Minibinder variants against a septum formation initiator family protein

The target was a septum formation initiator family protein: MTETPQPSADVPTPADLETLSRQLGRPVRDVVAIPARCVCGNPLVAATAPRLASGTPFPTTFYLTHPVITSAVSRLEAAGLMAEMNDRLAADPELAGAYRRAHEAYLAAREEIGRRAGTGPVPEIDGVSAGGMPTRVKCLHVLVGQSLALGHGVNPLGDEAIAGISAWWTPEACYCDGAWDTEGEAPDRDLSRHGPQGLPAMTGRPAPLRRTDSAEGTAEGTAGSSAEREDAAGEDRA

Starting binder: MLSERTQELIRKALKEDLDEIRRRVRSRRGGITEEDERKLDEIAEKVQAEIERLVVADKFGKIFIRVFVHGLVDRFEAELK

Predicted starting complex, target first:
Amino acid sequence: MTETPQPSADVPTPADLETLSRQLGRPVRDVVAIPARCVCGNPLVAATAPRLASGTPFPTTFYLTHPVITSAVSRLEAAGLMAEMNDRLAADPELAGAYRRAHEAYLAAREEIGRRAGTGPVPEIDGVSAGGMPTRVKCLHVLVGQSLALGHGVNPLGDEAIAGISAWWTPEACYCDGAWDTEGEAPDRDLSRHGPQGLPAMTGRPAPLRRTDSAEGTAEGTAGSSAEREDAAGEDRA
Amino acid sequence: MLSERTQELIRKALKEDLDEIRRRVRSRRGGITEEDERKLDEIAEKVQAEIERLVVADKFGKIFIRVFVHGLVDRFEAELK
Repeated sequence: MTETPQPSADVPTPADLETLSRQLGRPVRDVVAIPARCVCGNPLVAATAPRLASGTPFPTTFYLTHPVITSAVSRLEAAGLMAEMNDRLAADPELAGAYRRAHEAYLAAREEIGRRAGTGPVPEIDGVSAGGMPTRVKCLHVLVGQSLALGHGVNPLGDEAIAGISAWWTPEACYCDGAWDTEGEAPDRDLSRHGPQGLPAMTGRPAPLRRTDSAEGTAEGTAGSSAEREDAAGEDRA
Repeated sequence: MLSERTQELIRKALKEDLDEIRRRVRSRRGGITEEDERKLDEIAEKVQAEIERLVVADKFGKIFIRVFVHGLVDRFEAELK
């Protein structure tokens, strides 16, 4: 059997935490790692402890934070992609098997993040589904978060979703410019009711490719209210 | 999931119509009008239908075609603003 994919050990810096707060429109807490980054270095996914400092169990380990991605994934949901994915899961045993393995990888990654955070056991969410895994697709943002955090080949439906948002975001380019507010004070209270930094959803602008610049660029999508709602409901059964 | 060839067909199908919109918007003050927005929607629907006829796609594939075509047009519109 192949080794279970593990999230990056990339520990957030204070600058990362500020960026995450701006992407999400609220102060972030309990971030253990940044397992996926833009080519420019900005976070794409935050790995959150499975028990928050408040004591609350939190089953959504890999949380998408980049507003361009979360908005684009919400467009896939609005277009009916999850219903078609559920039909395929019911009809294709090979896909269903791969998706069940993705669920197992997600739970293993949750345990590892908990170990890094020192949370101790979190029996309230032992085995609890993320994104509808292993049998359903209930939140595409969770599946994309896993694919970005653990790499291509772990969650086949997350992988398909990432390929499906290529009109707005690709892993080879930076889309951070204009995606969240980078100039005001970082949020010190939850501002999510205002959306990510006041930017319109789905309006993150790709940086123009320049012959000499290859690197150089946000909030729940939560922007994407779907993503936030799905994450809050991470107690869905498998 | 869209092949590179299908993505290129979509970009090619959009190019002339989008270039025309760009020229019209850039030739006047005031940015994009409601008429421009209607034309952009018409362009997206036209290209979506053309690509669906050219590429034999199941229901799953058609979702990706729709999202990619409309995504490119939305991004184009955002660049004009």

All structures and binding outcomes here came from prediction, not measurement.

1. Engineered into the starting binder, leucine in place of Gln7 greatly loosened predicted binding. Gln7, in helix 1, had only grazed the target's Ser166, and the variant could not be placed reliably on the target. So slight a contact did not explain the loss. The starting binder remained the working design.

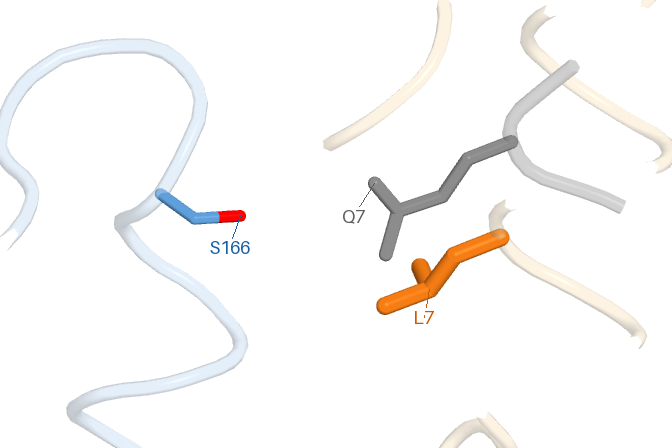
Leucine in place of Gln7 near the target's Ser166, with the old side chain gray, the new one orange and target residues blue. In every panel, a dashed line is a polar contact in that particular model; the text counts only contacts that most of the models share.

2. The predicted effect of valine in place of Ile63 was weaker binding. Ile63, in helix 3, had rested against the target's Leu81 and Glu84. Valine is one carbon smaller and may have filled that space less well, though its contacts were uncertain. Ile63 stayed.

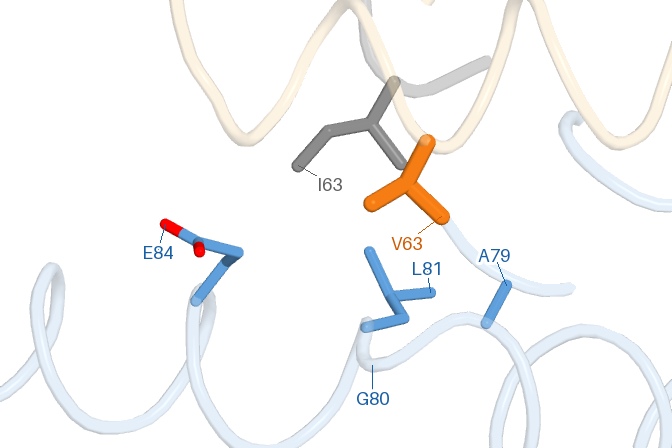
Valine in place of Ile63, with the target's Ala79, Gly80, Leu81 and Glu84.

3. Given serine in place of Gln7 and glycine in place of Lys59, the variant was expected to fall short of the working design in binding. No dependable complex emerged. Glycine removed a helix 3 side chain that had leaned on the target's Glu84, and it can destabilize helices, but its effect could not be separated from serine's. Both were dropped.

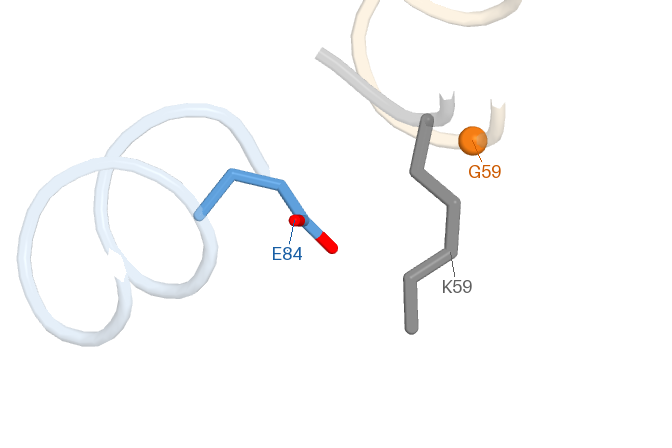
Glycine in place of Lys59, overlaid on the earlier pose beside the target's Glu84.

4. The variant with isoleucine in place of Phe64 and leucine in place of Val67 was predicted to bind far less avidly than the working design. In helix 3, Phe64 had met the target's Leu81 and Gly164, and Val67 its Leu76 and Trp168. Both replacements were hydrophobic, suggesting a problem of shape, but the pose was uncertain and neither was tested alone. Neither was kept.

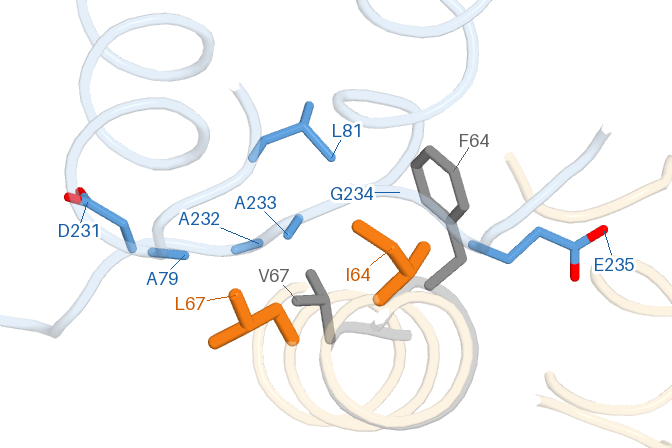
Isoleucine in place of Phe64 and leucine in place of Val67, with target residues including Ala79, Leu81 and Glu235.

5. Per the model, binding moved downward with tyrosine in place of Leu72. This helix 3 leucine had sat against the target's Ala167, a small nonpolar contact that perhaps suited a bulky, hydroxyl-bearing ring poorly. The variant's placement was unresolved, and Leu72 was retained.

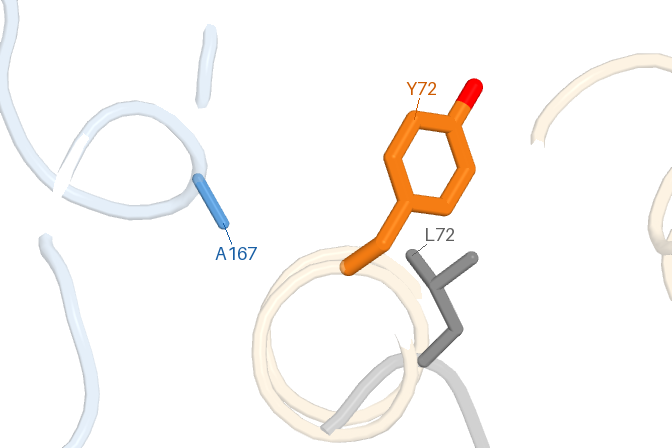
Tyrosine in place of Leu72, beside the target's Ala167.

6. Built into the working design, glutamate in place of Asp74 tightened predicted binding. Asp74, in helix 3, had formed a salt bridge with the target's Arg75. Glutamate kept it and added a hydrogen bond to the target's Trp168, probably through its longer reach. The pose shifted, and the binder's Lys59 gained a salt bridge to the target's Glu84. This variant became the working design.

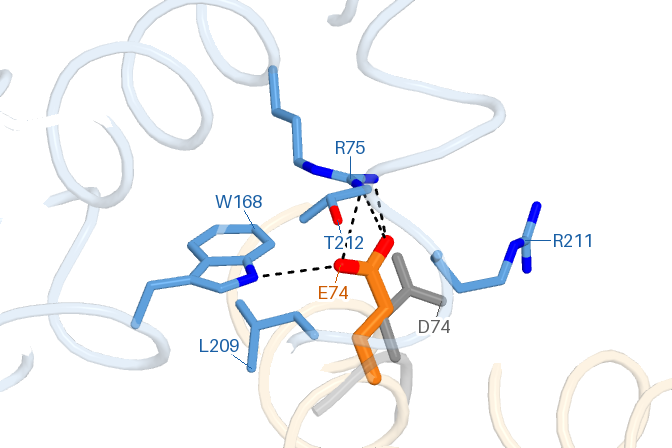
Glutamate in place of Asp74, with target residues including Arg75 and Trp168.

7. The expected effect of glycine in place of Ala78 was neither stronger nor weaker binding. Ala78, late in helix 3, had just brushed the target's Arg210, while glycine made no lasting contact in a shifted pose. That touch apparently mattered little. The mutation was not carried forward.

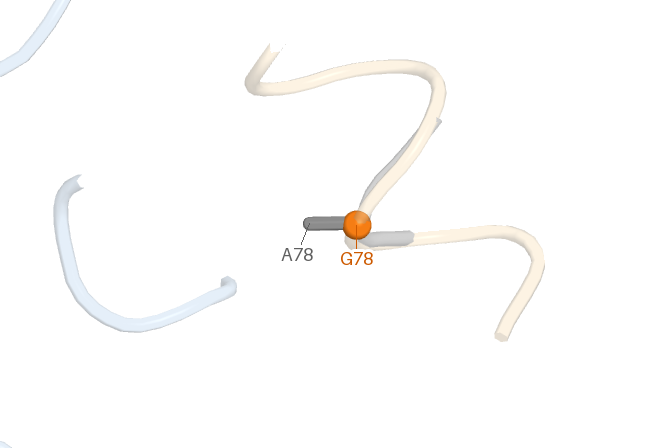
Glycine in place of Ala78, with the old binder overlaid on the new pose and no target residue close enough to draw.

8. Given isoleucine in place of Glu74, the variant was expected to fall far short of the working design in binding. It had no trustworthy pose, but a hydrocarbon side chain could supply neither the salt bridge to the target's Arg75 nor the hydrogen bond to its Trp168, which plausibly accounted for the loss. Glu74 stayed.

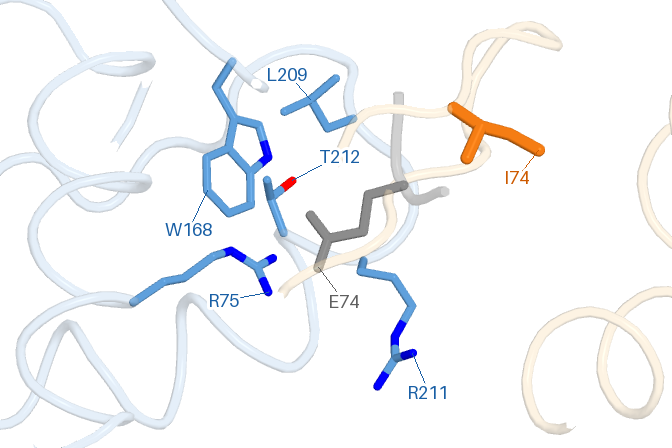
Isoleucine in place of Glu74, overlaid on the earlier pose with target residues including Arg75 and Trp168.

9. The variant with aspartate in place of Glu37 was predicted to bind about as well as the working design. The pose shifted, but neither acid at this helix 2 position held a contact with the target. The working design was unchanged.

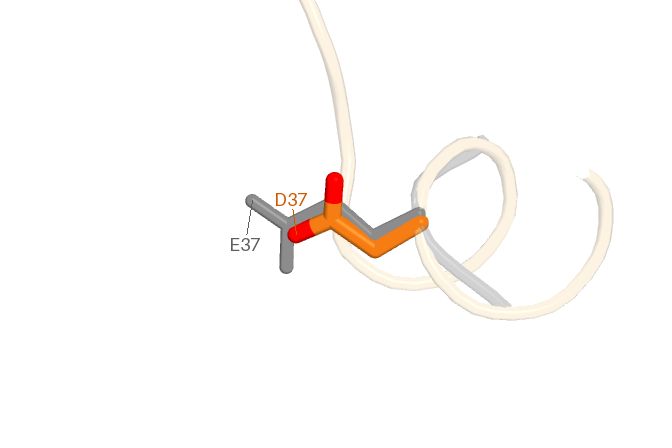
Aspartate in place of Glu37, with the old binder overlaid on the new pose and no target residue within drawing range.

10. Per the model, binding moved downward with valine in place of Ile63, now tried alongside Glu74. In a shifted pose, valine still met the target's Leu81 but touched its Ala79 instead of Glu84. Together with variant 2, this suggested that isoleucine's extra carbon helped it fit the patch. Ile63 was again retained.

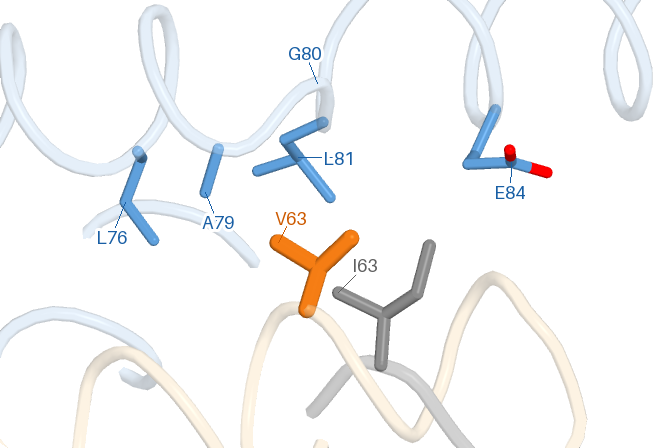
Valine in place of Ile63, with the target's Leu76, Ala79, Gly80, Leu81 and Glu84.

11. Introduced together, aspartate in place of Glu37 and glutamate in place of Asp41 preserved predicted binding. Both helix 2 mutations conserved charge, and although the pose shifted, neither position engaged the target steadily before or after. The pair was set aside.

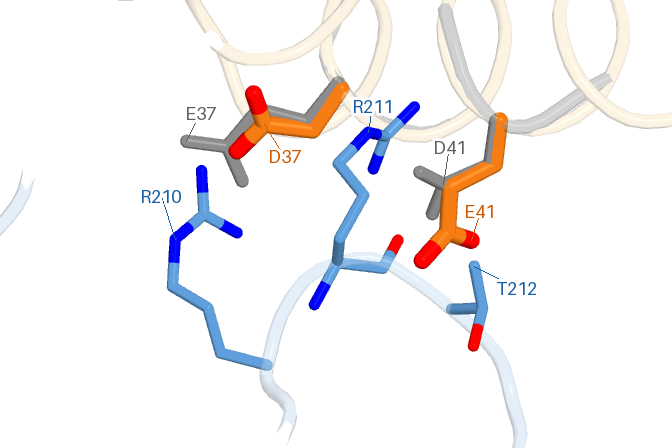
Aspartate in place of Glu37 and glutamate in place of Asp41, with the old binder overlaid on the new pose and the target's Arg210, Arg211 and Thr212.

12. The computed effect of tryptophan in place of Arg66 was much weaker binding. Arg66, in helix 3, had lain against the target's Ala79 and hydrogen-bonded to its backbone. A rigid indole probably could not reproduce the reach of arginine's flexible donor, though no reliable structure showed this. Arg66 stayed.

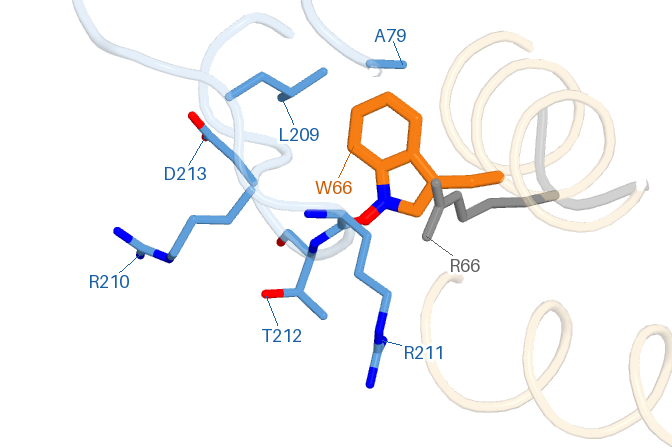
Tryptophan in place of Arg66, with the target's Ala79 and Leu209 through Asp213.

13. Given leucine in place of Phe60, the variant was expected to surpass the working design in binding. Phe60, in helix 3, had touched the target's Leu81, Glu84, Met85, Arg88 and Glu160. Leucine kept only Glu84 and Arg88, and as the pose shifted the binder's Lys59 lost its salt bridge. These contacts did not explain the gain, although a smaller side chain may have let the helix settle better. The variant became the working design.

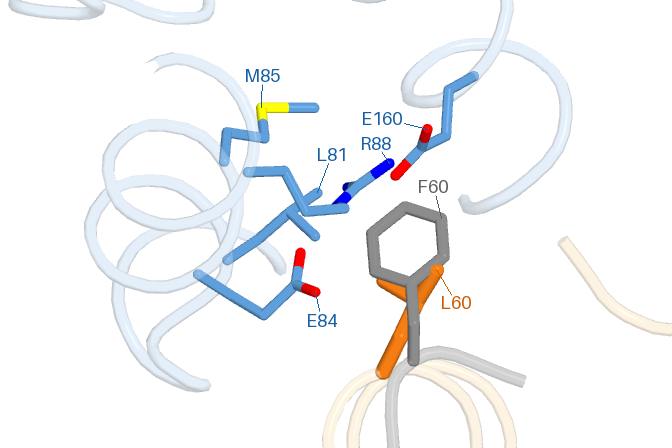
Leucine in place of Phe60, with the target's Leu81, Glu84, Met85, Arg88 and Glu160.

14. The variant with aspartate in place of Glu79 was predicted to bind about as avidly as the working design. The pose shifted, but this position near the end of helix 3 had no stable target partner with either acid. The mutation was not adopted.

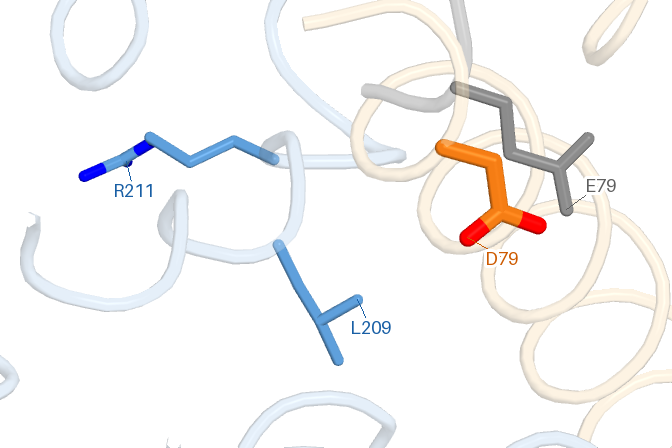
Aspartate in place of Glu79, with the target's Leu209 and Arg211.

15. Per the model, binding moved sharply downward with valine in place of Arg66. The complex was poorly defined, but valine's short side chain could not donate a hydrogen bond to the backbone of the target's Ala79. As with tryptophan, losing that bond was a plausible cause. Arg66 was kept.

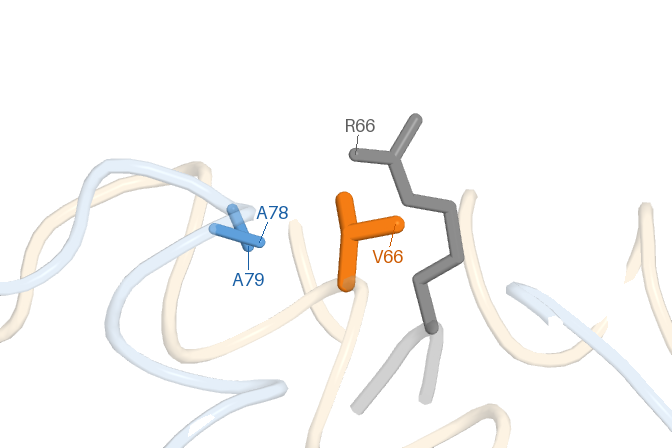
Valine in place of Arg66, with the target's Ala78 and Ala79.

16. Engineered into the working design, glutamate in place of Phe64 greatly loosened predicted binding. The ring had nestled among the target's Leu76, Leu81, Glu160 and Gly164. The variant took a different pose, with glutamate forming a salt bridge to the target's Arg26. The original site, largely nonpolar and bordered by an acid, presumably disfavored a negative charge. The mutation was dropped.

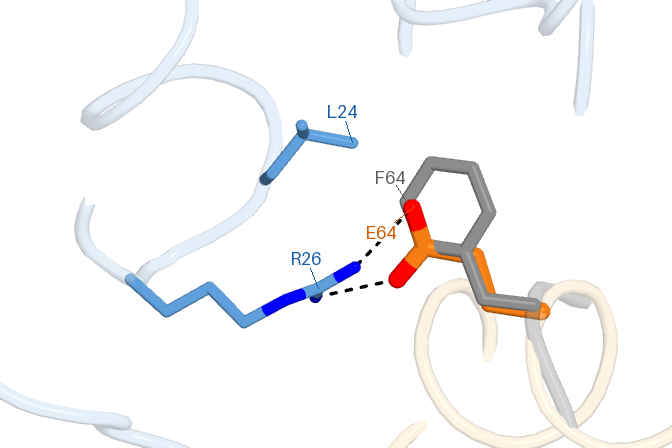
Glutamate in place of Phe64, with the old binder overlaid on the new pose and the target's Leu24 and Arg26.

17. With methionine in place of Phe64 and aspartate in place of Glu77, the predicted effect was stronger binding. Methionine kept contact with the target's Leu81 and Gly164 but not its Leu76 or Glu160. Further along helix 3, Glu77 had formed a salt bridge with the target's Arg205, whereas aspartate had no steady partner. The pose shifted, and the binder's Leu60 left the target's Arg88. Flexible, nonpolar methionine may have fitted more easily, but neither mutation could be credited alone. Both were carried forward.

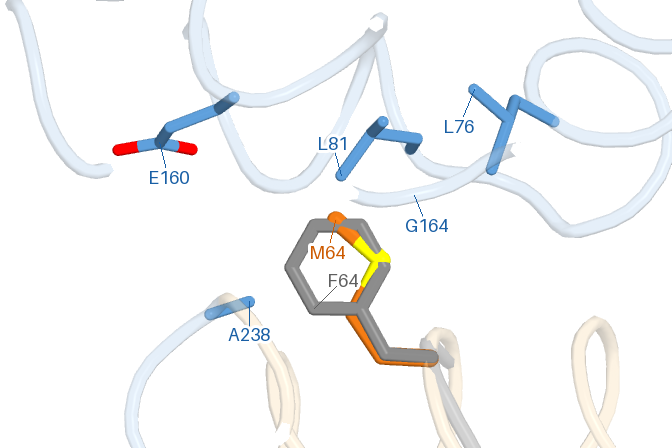
Methionine in place of Phe64, with the old binder overlaid on the new pose and target residues including Leu76, Leu81, Glu160 and Gly164.

Variant 17 was the best design overall, carrying Leu60, Met64, Glu74 and Asp77. It had a confidently modelled interface and was predicted to bind far better than the starting binder.

Final binder: MLSERTQELIRKALKEDLDEIRRRVRSRRGGITEEDERKLDEIAEKVQAEIERLVVADKLGKIMIRVFVHGLVERFDAELK

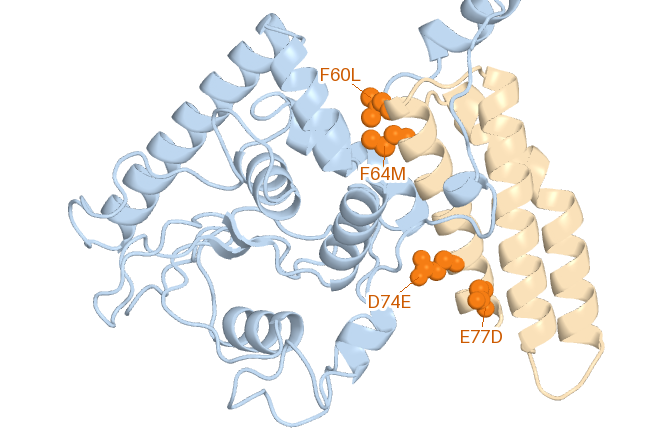
The final complex, with the target pale blue, the binder pale orange and side chains that differ from the start as orange spheres.

The predictions favored an interface carried by the binder's helix 3, with nonpolar side chains of particular shapes around the target's Leu81, Glu84 and Gly164. Leucine was preferred to phenylalanine at binder position 60, and isoleucine to valine at 63. Methionine did well at 64, though only tested with Asp77. In the final design, the binder's Val67 met the target's Leu76 and Trp168, while the binder's Phe68 and Leu72 covered the target's Ala167.

The favored polar contacts came from long side chains: arginine at binder position 66, which reached the backbone of the target's Ala79 in earlier poses although not among the final contacts, and glutamate at 74, which engaged the target's Arg75 and Trp168. The binder's own Arg75, never varied, hydrogen-bonded to the backbone of the target's Ala167, and the binder's Lys59 ended up paired with the target's Asp87.

Small changes at binder positions 37, 41, 78 and 79 made little difference. The predictions argued against an acid at 64, isoleucine at 74, tryptophan or valine at 66, tyrosine at 72 and leucine at 7, and against pairing Ile64 with Leu67 or Ser7 with Gly59.